Side-chain replacements in a minibinder against a PRC-barrel domain-containing protein

The binder covers a patch of strands and adjoining loops on a PRC-barrel domain-containing protein, where aliphatic side chains and cysteines lie among acidic residues and an arginine. The binder itself is a helical minibinder of 66 residues.

Target sequence: MRFCDLTEKEVINVCDCKCLGNVHDLDIDECDGTIRALIVPGPGKWFGCFCREFELFIPWCKIVRIGPDIILVDIDEKEAKHKV

Starting binder sequence: SPSPEVIEIAKEIVKEIRSPEEFYELMRHFSPKQRREVLREALERIPRNAPELEFLRRAIREALAQ

Structure prediction before any mutation:
């Protein structure tokens, strides 16, 4: 699976069936090359601008299932928010 | 009517779940309300002439009966 394949999938939180958006980045452990988290951007004030207030940090262990069209995760959205 | 997200999850269940064990493991992650909505949609999407999915039909009906 390539990173671009991940970015094409919608991320859905199973606890409330809410679409969180698409993966835009990865947090990688540089010591062993493992993926620590999927990064989903939060809503921005200006479309196409770098003025985002937060992003969602979704630990790999919170992924329930990677399907062909969707990624199912089980997170607490408040805990997953990281200020950018 | 169900949300687009509920529909997509229901499609994933019908398309990708291949054992009762996989089914019940996935169901643990849903709240009772979300599980009910998703499973009603999944049940409607199981083809009538799909004997290989009969286990899934039975598992969904069992889960909805709880």
């Amino acid at each position: 699976m390539r990173f671009c394949d991940l970015t094409e999938k919608e991320v859905i939180n199973v606890c409330d069936c809410k679409c969180l958006g698409n993966v835009h980045d990865l947090d990688i452990d540089e010591c062993d090359g493992t993926i620590r988290a999927l990064i989903v951007p939060g809503p921005g004030k200006w479309f196409g601008c770098f003025c985002r207030e937060f992003e969602l940090f979704i630990p790999w262990c919170k992924i329930v299932r990677i399907g062909p069209d969707i990624i199912l995760v089980d997170i607490d959205e408040k805990e997953a928010k990281h200020k950018v | 009517s169900p949300s687009p997200e509920v529909i997509e999850i229901a499609k994933e269940i019908v398309k990708e779940i291949r054992s009762p064990e996989e089914f019940y493991e996935l169901m643990r992650h849903f709240s009772p309300k979300q599980r009910r909505e998703v499973l009603r949609e999944a049940l409607e999407r199981i083809p009538r002439n799909a004997p290989e999915l009969e286990f899934l039909r039975r598992a969904i009906r069992e889960a909805l009966a709880q």

All structures and outcomes here are computed predictions, and none has been measured. Each variant is built on the running best and compared with it, and its replacements are carried forward only where stated.

1. E5D shortens binder Glu5, which lies in helix 1 against target Ile12, Cys17 and Cys19. The model says that this greatly weakens the interface. It finds no reliable placement for the binder. Aspartate may hold its charge too near the nonpolar patch, and it is also a poorer helix former.

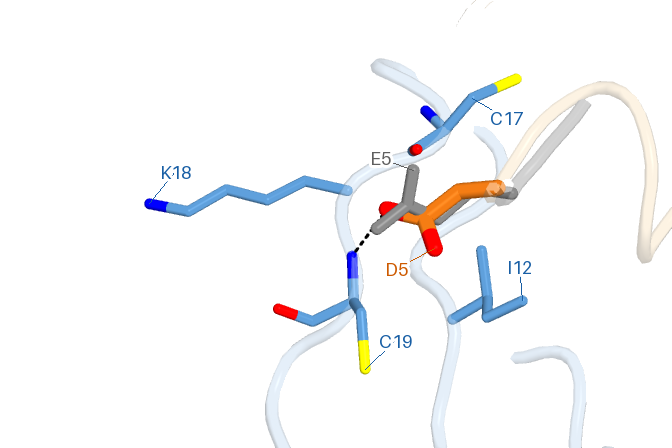
E5D beside target Ile12, Cys17, Lys18 and Cys19, with the old side chain gray, the new one orange and target residues blue. Only one of the repeated predictions is pictured each time, with dashes for its possible hydrogen bonds; a bond that most other predictions lack is treated as absent in the text.

2. S31Y enlarges binder Ser31, a loop residue that just grazes target Cys15. The modeled complex suggests much looser binding than for the running best. The binder's position becomes uncertain, perhaps because there is too little room here for an aromatic ring.

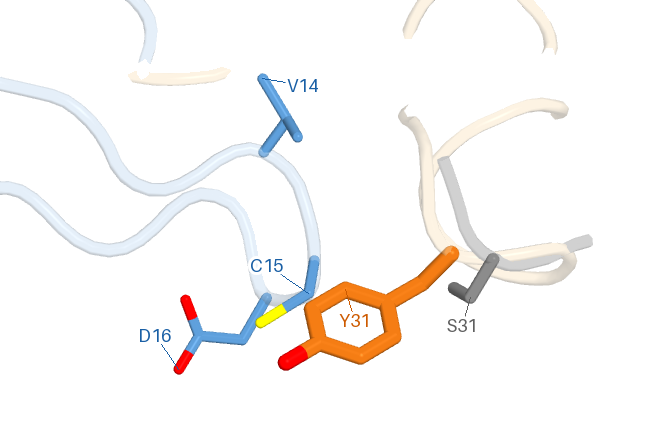
S31Y laid onto the earlier design's pose, near target Val14, Cys15 and Asp16.

3. I9G removes the side chain of binder Ile9, which rests on target Ile12, Cys17 and Leu72 from helix 1. The variant shows a large loss in predicted affinity. No dependable complex emerges. Glycine probably leaves a gap in the hydrophobic contact and makes the helix more flexible.

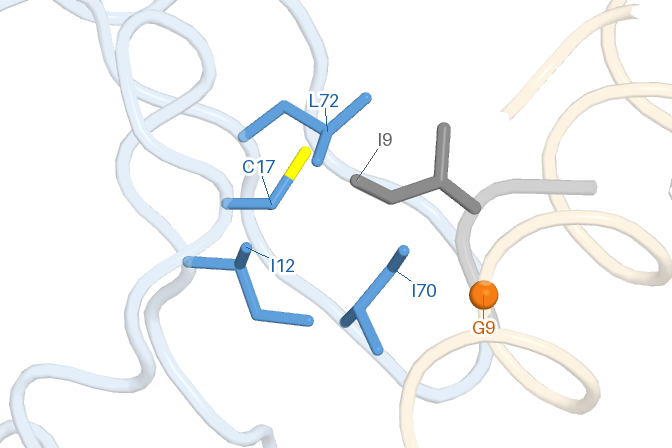
I9G laid onto the earlier design's pose, with target Ile12, Cys17, Ile70 and Leu72.

4. I17D puts an acid in place of binder Ile17, a loop residue in marginal contact with target Arg65. The variant is expected to bind far worse. The model cannot place it with confidence. Although an acid could in principle pair with arginine, the isoleucine may be needed to support the binder's own fold.

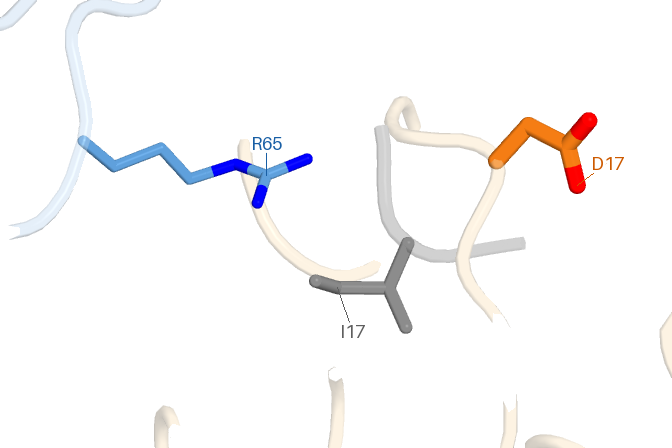
I17D laid onto the earlier design's pose, near target Arg65.

5. E5F and E22Y make two binder glutamates aromatic: Glu5 touches target Ile12, Cys17 and Cys19, while Glu22 in helix 2 forms a salt bridge with target Arg65. Predicted binding after these replacements is much weaker. The docking is unresolved. Loss of the salt bridge is a plausible cause, but the two effects cannot be separated.

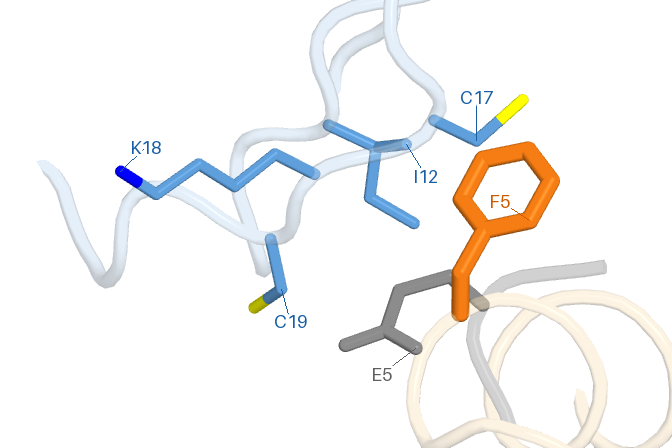
E5F beside target Ile12, Cys17, Lys18 and Cys19.

6. E22R reverses the binder charge paired with target Arg65, and Q34L replaces binder Gln34, which meets target Asp16 and Cys17 from helix 3. Their computed effect is to reduce binding sharply. No trustworthy arrangement results. Repulsion between the arginines is likely, although leucine may also suit the polar loop poorly.

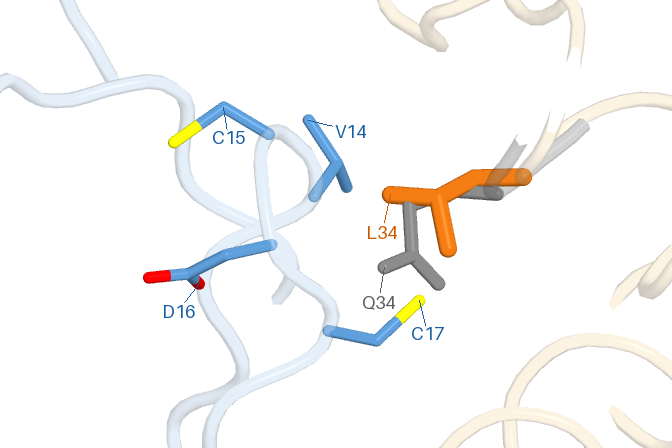
Q34L beside target Val14, Cys15, Asp16 and Cys17.

7. E16S shrinks binder Glu16 in helix 1, which touches target Pro68 and makes a backbone hydrogen bond to target Arg65. The model says that this strengthens the interface, and the variant becomes the running best. Ser16 keeps the backbone bond and adds another hydrogen bond to the same arginine. Binder Glu12 now reaches target Gly67, and binder Gln34 hydrogen-bonds to the backbone of target Cys15. The added bonds may explain the gain, along with less negative charge near an acidic target loop.

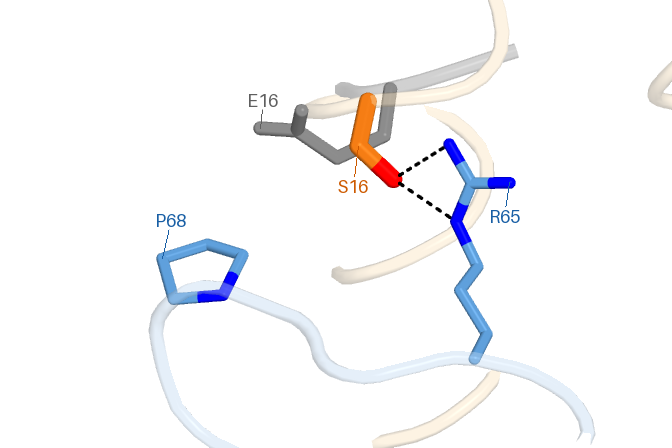
E16S with target Arg65 and Pro68.

8. L26M gives a longer, unbranched side chain to binder Leu26 in helix 2, which only brushes target Val64 and Leu72. The modeled complex suggests looser binding than for the running best. Met26 settles against target Leu72, but binder Phe30 loses target Cys17, and binder Gln34 loses its bond to target Cys15. The new contact seems to come at the expense of the fit nearby.

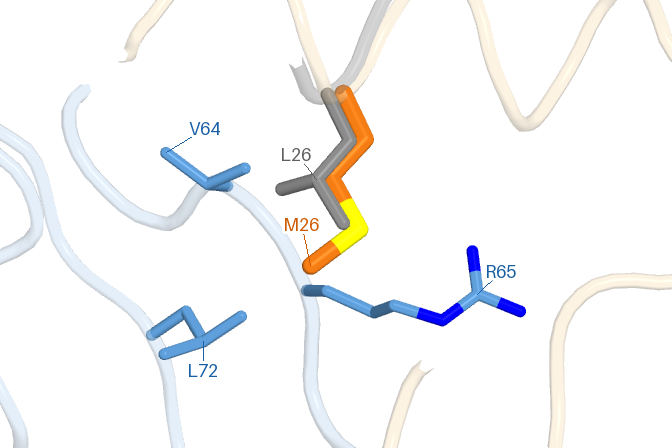
L26M with target Val64, Arg65 and Leu72.

9. L26F places a ring at the same lightly engaged binder position. The variant shows a large loss in computed affinity. Phe26 lies against target Val64, Arg65 and Leu72, so the contacts alone do not explain the result. The ring may be too bulky to fit without strain.

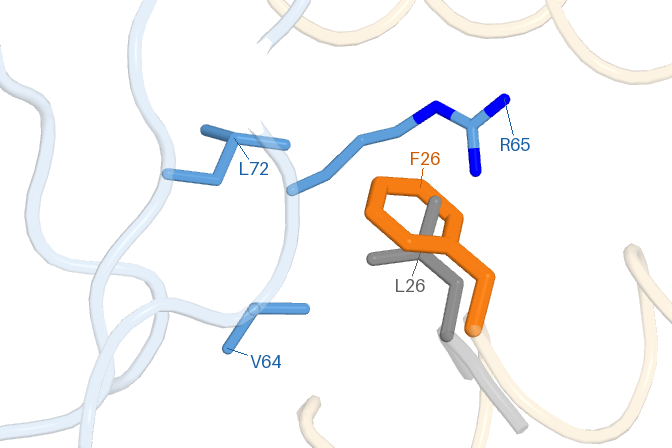
L26F with target Val64, Arg65 and Leu72.

10. E12A and K15Y alter helix 1, where binder Glu12 contacts target Arg65, Gly67 and Ile70, and binder Lys15 forms a salt bridge with target Asp69. The variant is predicted to bind far worse. Ala12 retains only target Ile70, and Tyr15 makes no lasting contact. The hold on this target loop appears to slacken, through either replacement or both.

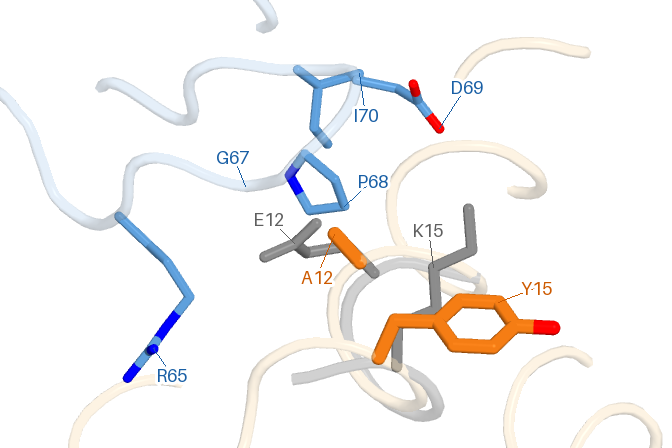
E12A and K15Y with target Arg65, Gly67, Pro68, Asp69 and Ile70.

11. I17K brings a positive charge to binder Ile17, at the fringe of target Arg65. Modeled binding after I17K is much weaker. The binder has no well-defined position. Charge repulsion may contribute, but since aspartate also fares badly, loss of the hydrophobic side chain is the simpler inference.

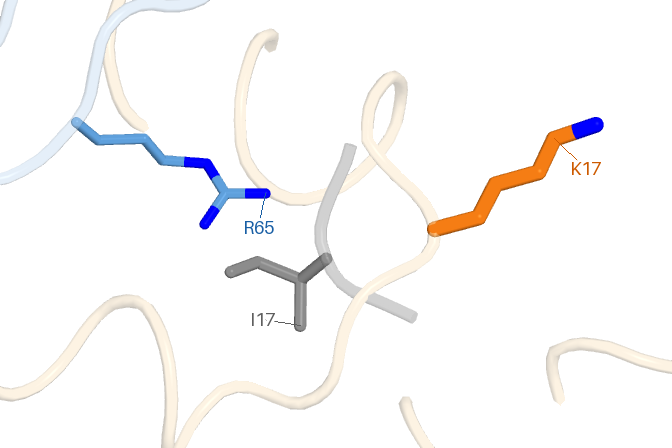
I17K laid onto the earlier design's pose, near target Arg65.

12. F30Y adds a hydroxyl to binder Phe30, a loop residue seated on target Val14 and Cys17. Its predicted effect is to reduce binding greatly. The model settles on no reliable complex, possibly because the hydroxyl enters a snug, nonpolar site without a hydrogen-bond partner.

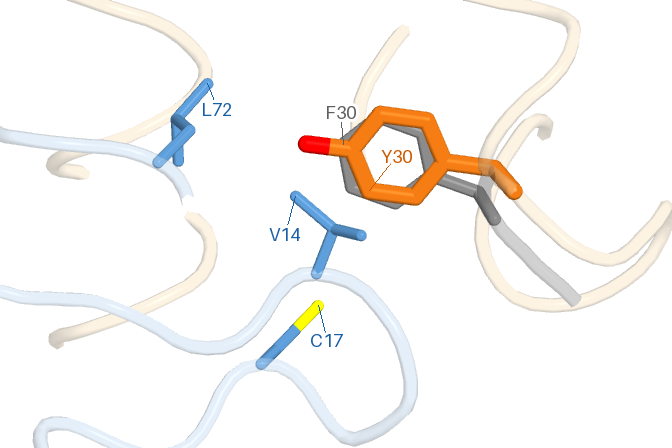
F30Y with target Val14, Cys17 and Leu72.

13. I9W enlarges binder Ile9, which sits on target Ile12, Cys17 and Leu72, while E12Q neutralizes binder Glu12 beside target Arg65, Gly67 and Ile70. The model says that the pair severely weakens the interface. New contacts cannot be assigned with confidence. Tryptophan may overfill the hydrophobic site, though a cost from E12Q is not excluded.

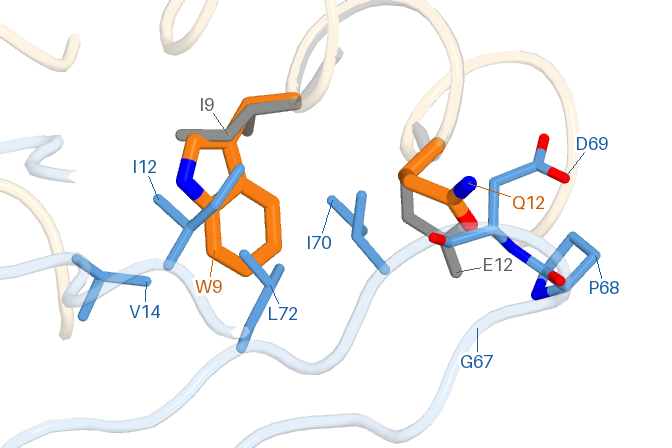
I9W and E12Q laid onto the earlier design's pose, with target Ile12, Val14, Gly67, Pro68, Asp69, Ile70 and Leu72.

14. E22W replaces binder Glu22, the salt-bridge partner of target Arg65. The modeled complex suggests far looser binding than for the running best. Trp22 only skims the arginine, and binder Gln34 loses its hydrogen bond to target Cys15. Together with the other variants at this position, this suggests that bulk cannot substitute for the charge pair.

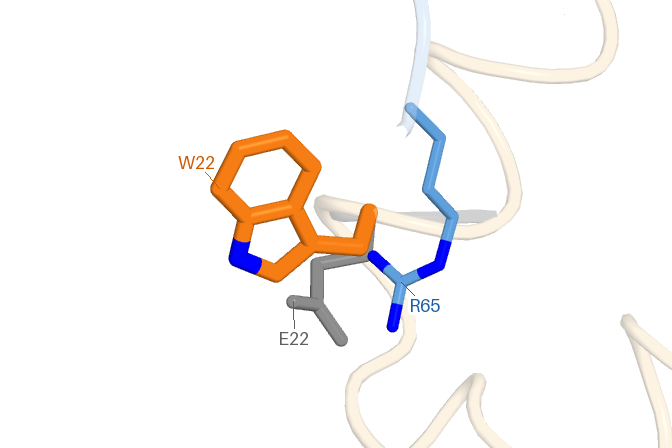
E22W beside target Arg65.

15. I17D is made again, now alongside binder Ser16, replacing the isoleucine that grazes target Arg65. The variant shows a large loss in predicted affinity. Asp17 has no stable target contact, and the salt bridge from binder Glu22 to target Arg65 disappears. Ile17 may therefore act indirectly, by holding its neighbors in position.

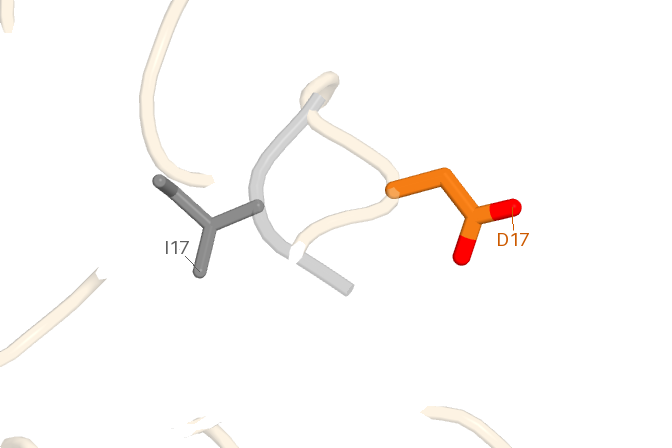
I17D with the old binder laid onto the new pose and no target residue near enough to draw.

16. E8K reverses the charge of binder Glu8 in helix 1, which sits close to the similarly charged target Asp69. The variant is expected to bind better and becomes the running best. Lys8 lies along target Glu10 and Ile12 and forms a salt bridge with that glutamate, while binder Leu26 gains contact with target Leu72. Exchanging a repulsion for an attraction probably accounts for the improvement.

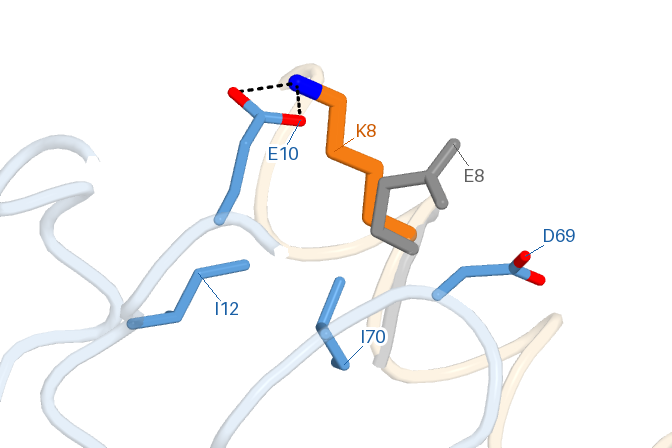
E8K with target Glu10, Ile12, Asp69 and Ile70.

17. I9G is repeated with binder Lys8 and Ser16 present, removing the side chain that covers target Ile12, Cys17 and Leu72. Computed binding after I9G is much weaker. The binder again lacks a credible placement, suggesting that the added polar contacts cannot make up for this hydrophobic anchor.

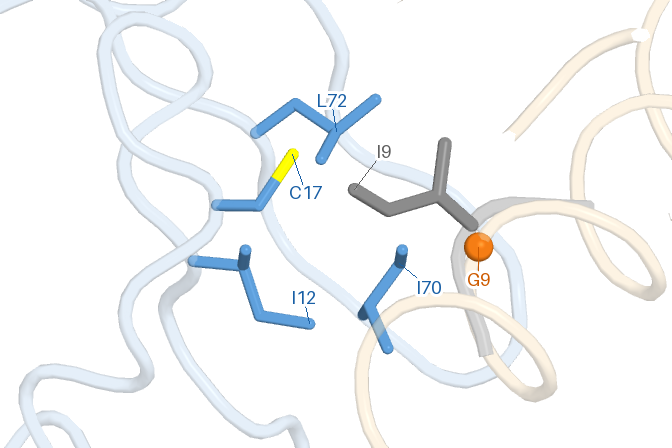
I9G laid onto the earlier design's pose, with target Ile12, Cys17, Ile70 and Leu72.

18. Q34E turns the amide of binder Gln34, next to target Asp16 and Cys17, into an acid. Its predicted effect is to leave binding about as it was, and the running best keeps glutamine. Glu34 touches the cysteine but no longer the aspartate. The like charges may be avoiding each other at little cost.

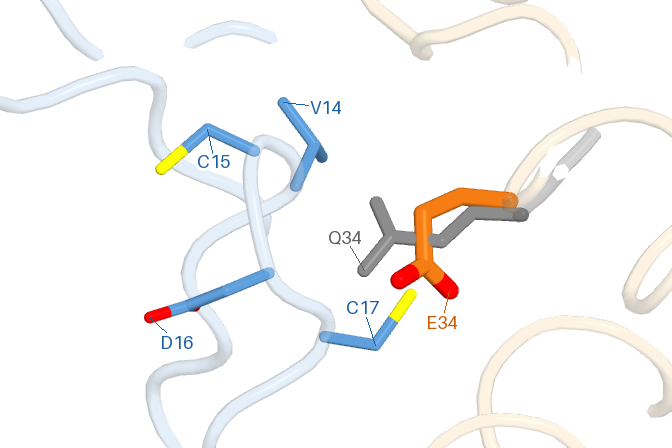
Q34E beside target Val14, Cys15, Asp16 and Cys17.

19. E5G strips the side chain from binder Glu5, which lies on target Ile12, Cys17 and Cys19, and S31P replaces binder Ser31, which has no persistent target contact. The model says that the pair strengthens the interface, and both are carried forward. Gly5 scarcely reaches the three former partners, while Pro31 rests on target Cys15. Binder Gln34 also gains contact with that cysteine, and binder Leu26 with target Arg65. Proline may stiffen the loop, and glycine may relieve the nonpolar patch of a charge, but neither is tested alone.

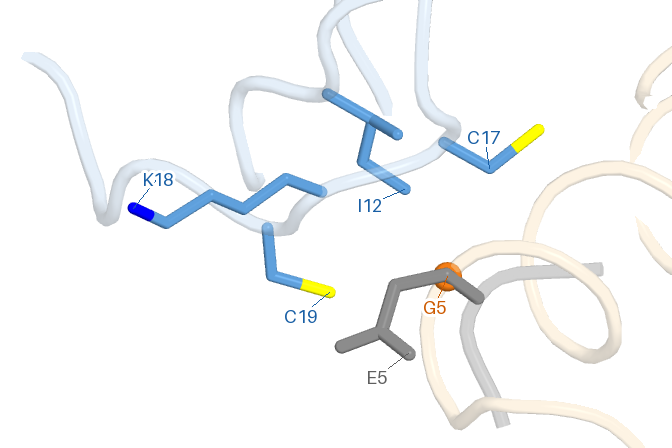
E5G beside target Ile12, Cys17, Lys18 and Cys19.

The best design overall is variant 19, which carries E5G, E8K, E16S and S31P. Its interface is modeled with confidence, and its predicted binding is far better than that of the starting design.

Final binder sequence: SPSPGVIKIAKEIVKSIRSPEEFYELMRHFPPKQRREVLREALERIPRNAPELEFLRRAIREALAQ

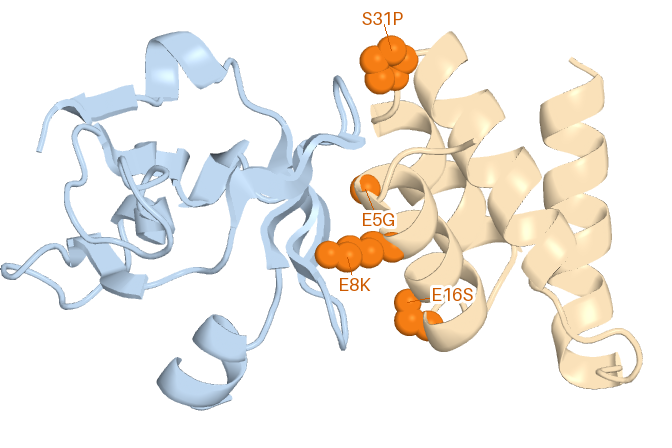
The final complex, with the target pale blue, the binder pale orange and side chains that differ from the start as orange spheres.

For this target, the predictions favor closely fitted hydrophobic side chains at the core of the interface. Binder Ile9 covers target Ile12, Cys17, Ile70 and Leu72, binder Phe30 covers target Val14 and Cys17, and binder Val6 also meets that cysteine. Leucine is preferred to methionine or phenylalanine at binder position 26, and isoleucine to either charge at position 17, despite little direct contact.

Around this core, the predictions favor complementary polar groups: binder Lys8 for target Glu10, binder Lys15 for target Asp69, and binder Glu22 and Ser16 for target Arg65. Binder Glu12 lies along target Gly67 to Ile70, although it and Lys15 are varied only in double replacements. On the binder, Gly5 and Pro31 are favored as a pair, and position 34 accepts glutamine or glutamate. The binder changes to avoid, according to the model, are emptying position 9, removing the acid at 22, charging 17, shortening 5 to aspartate, and placing tyrosine at 30 or 31.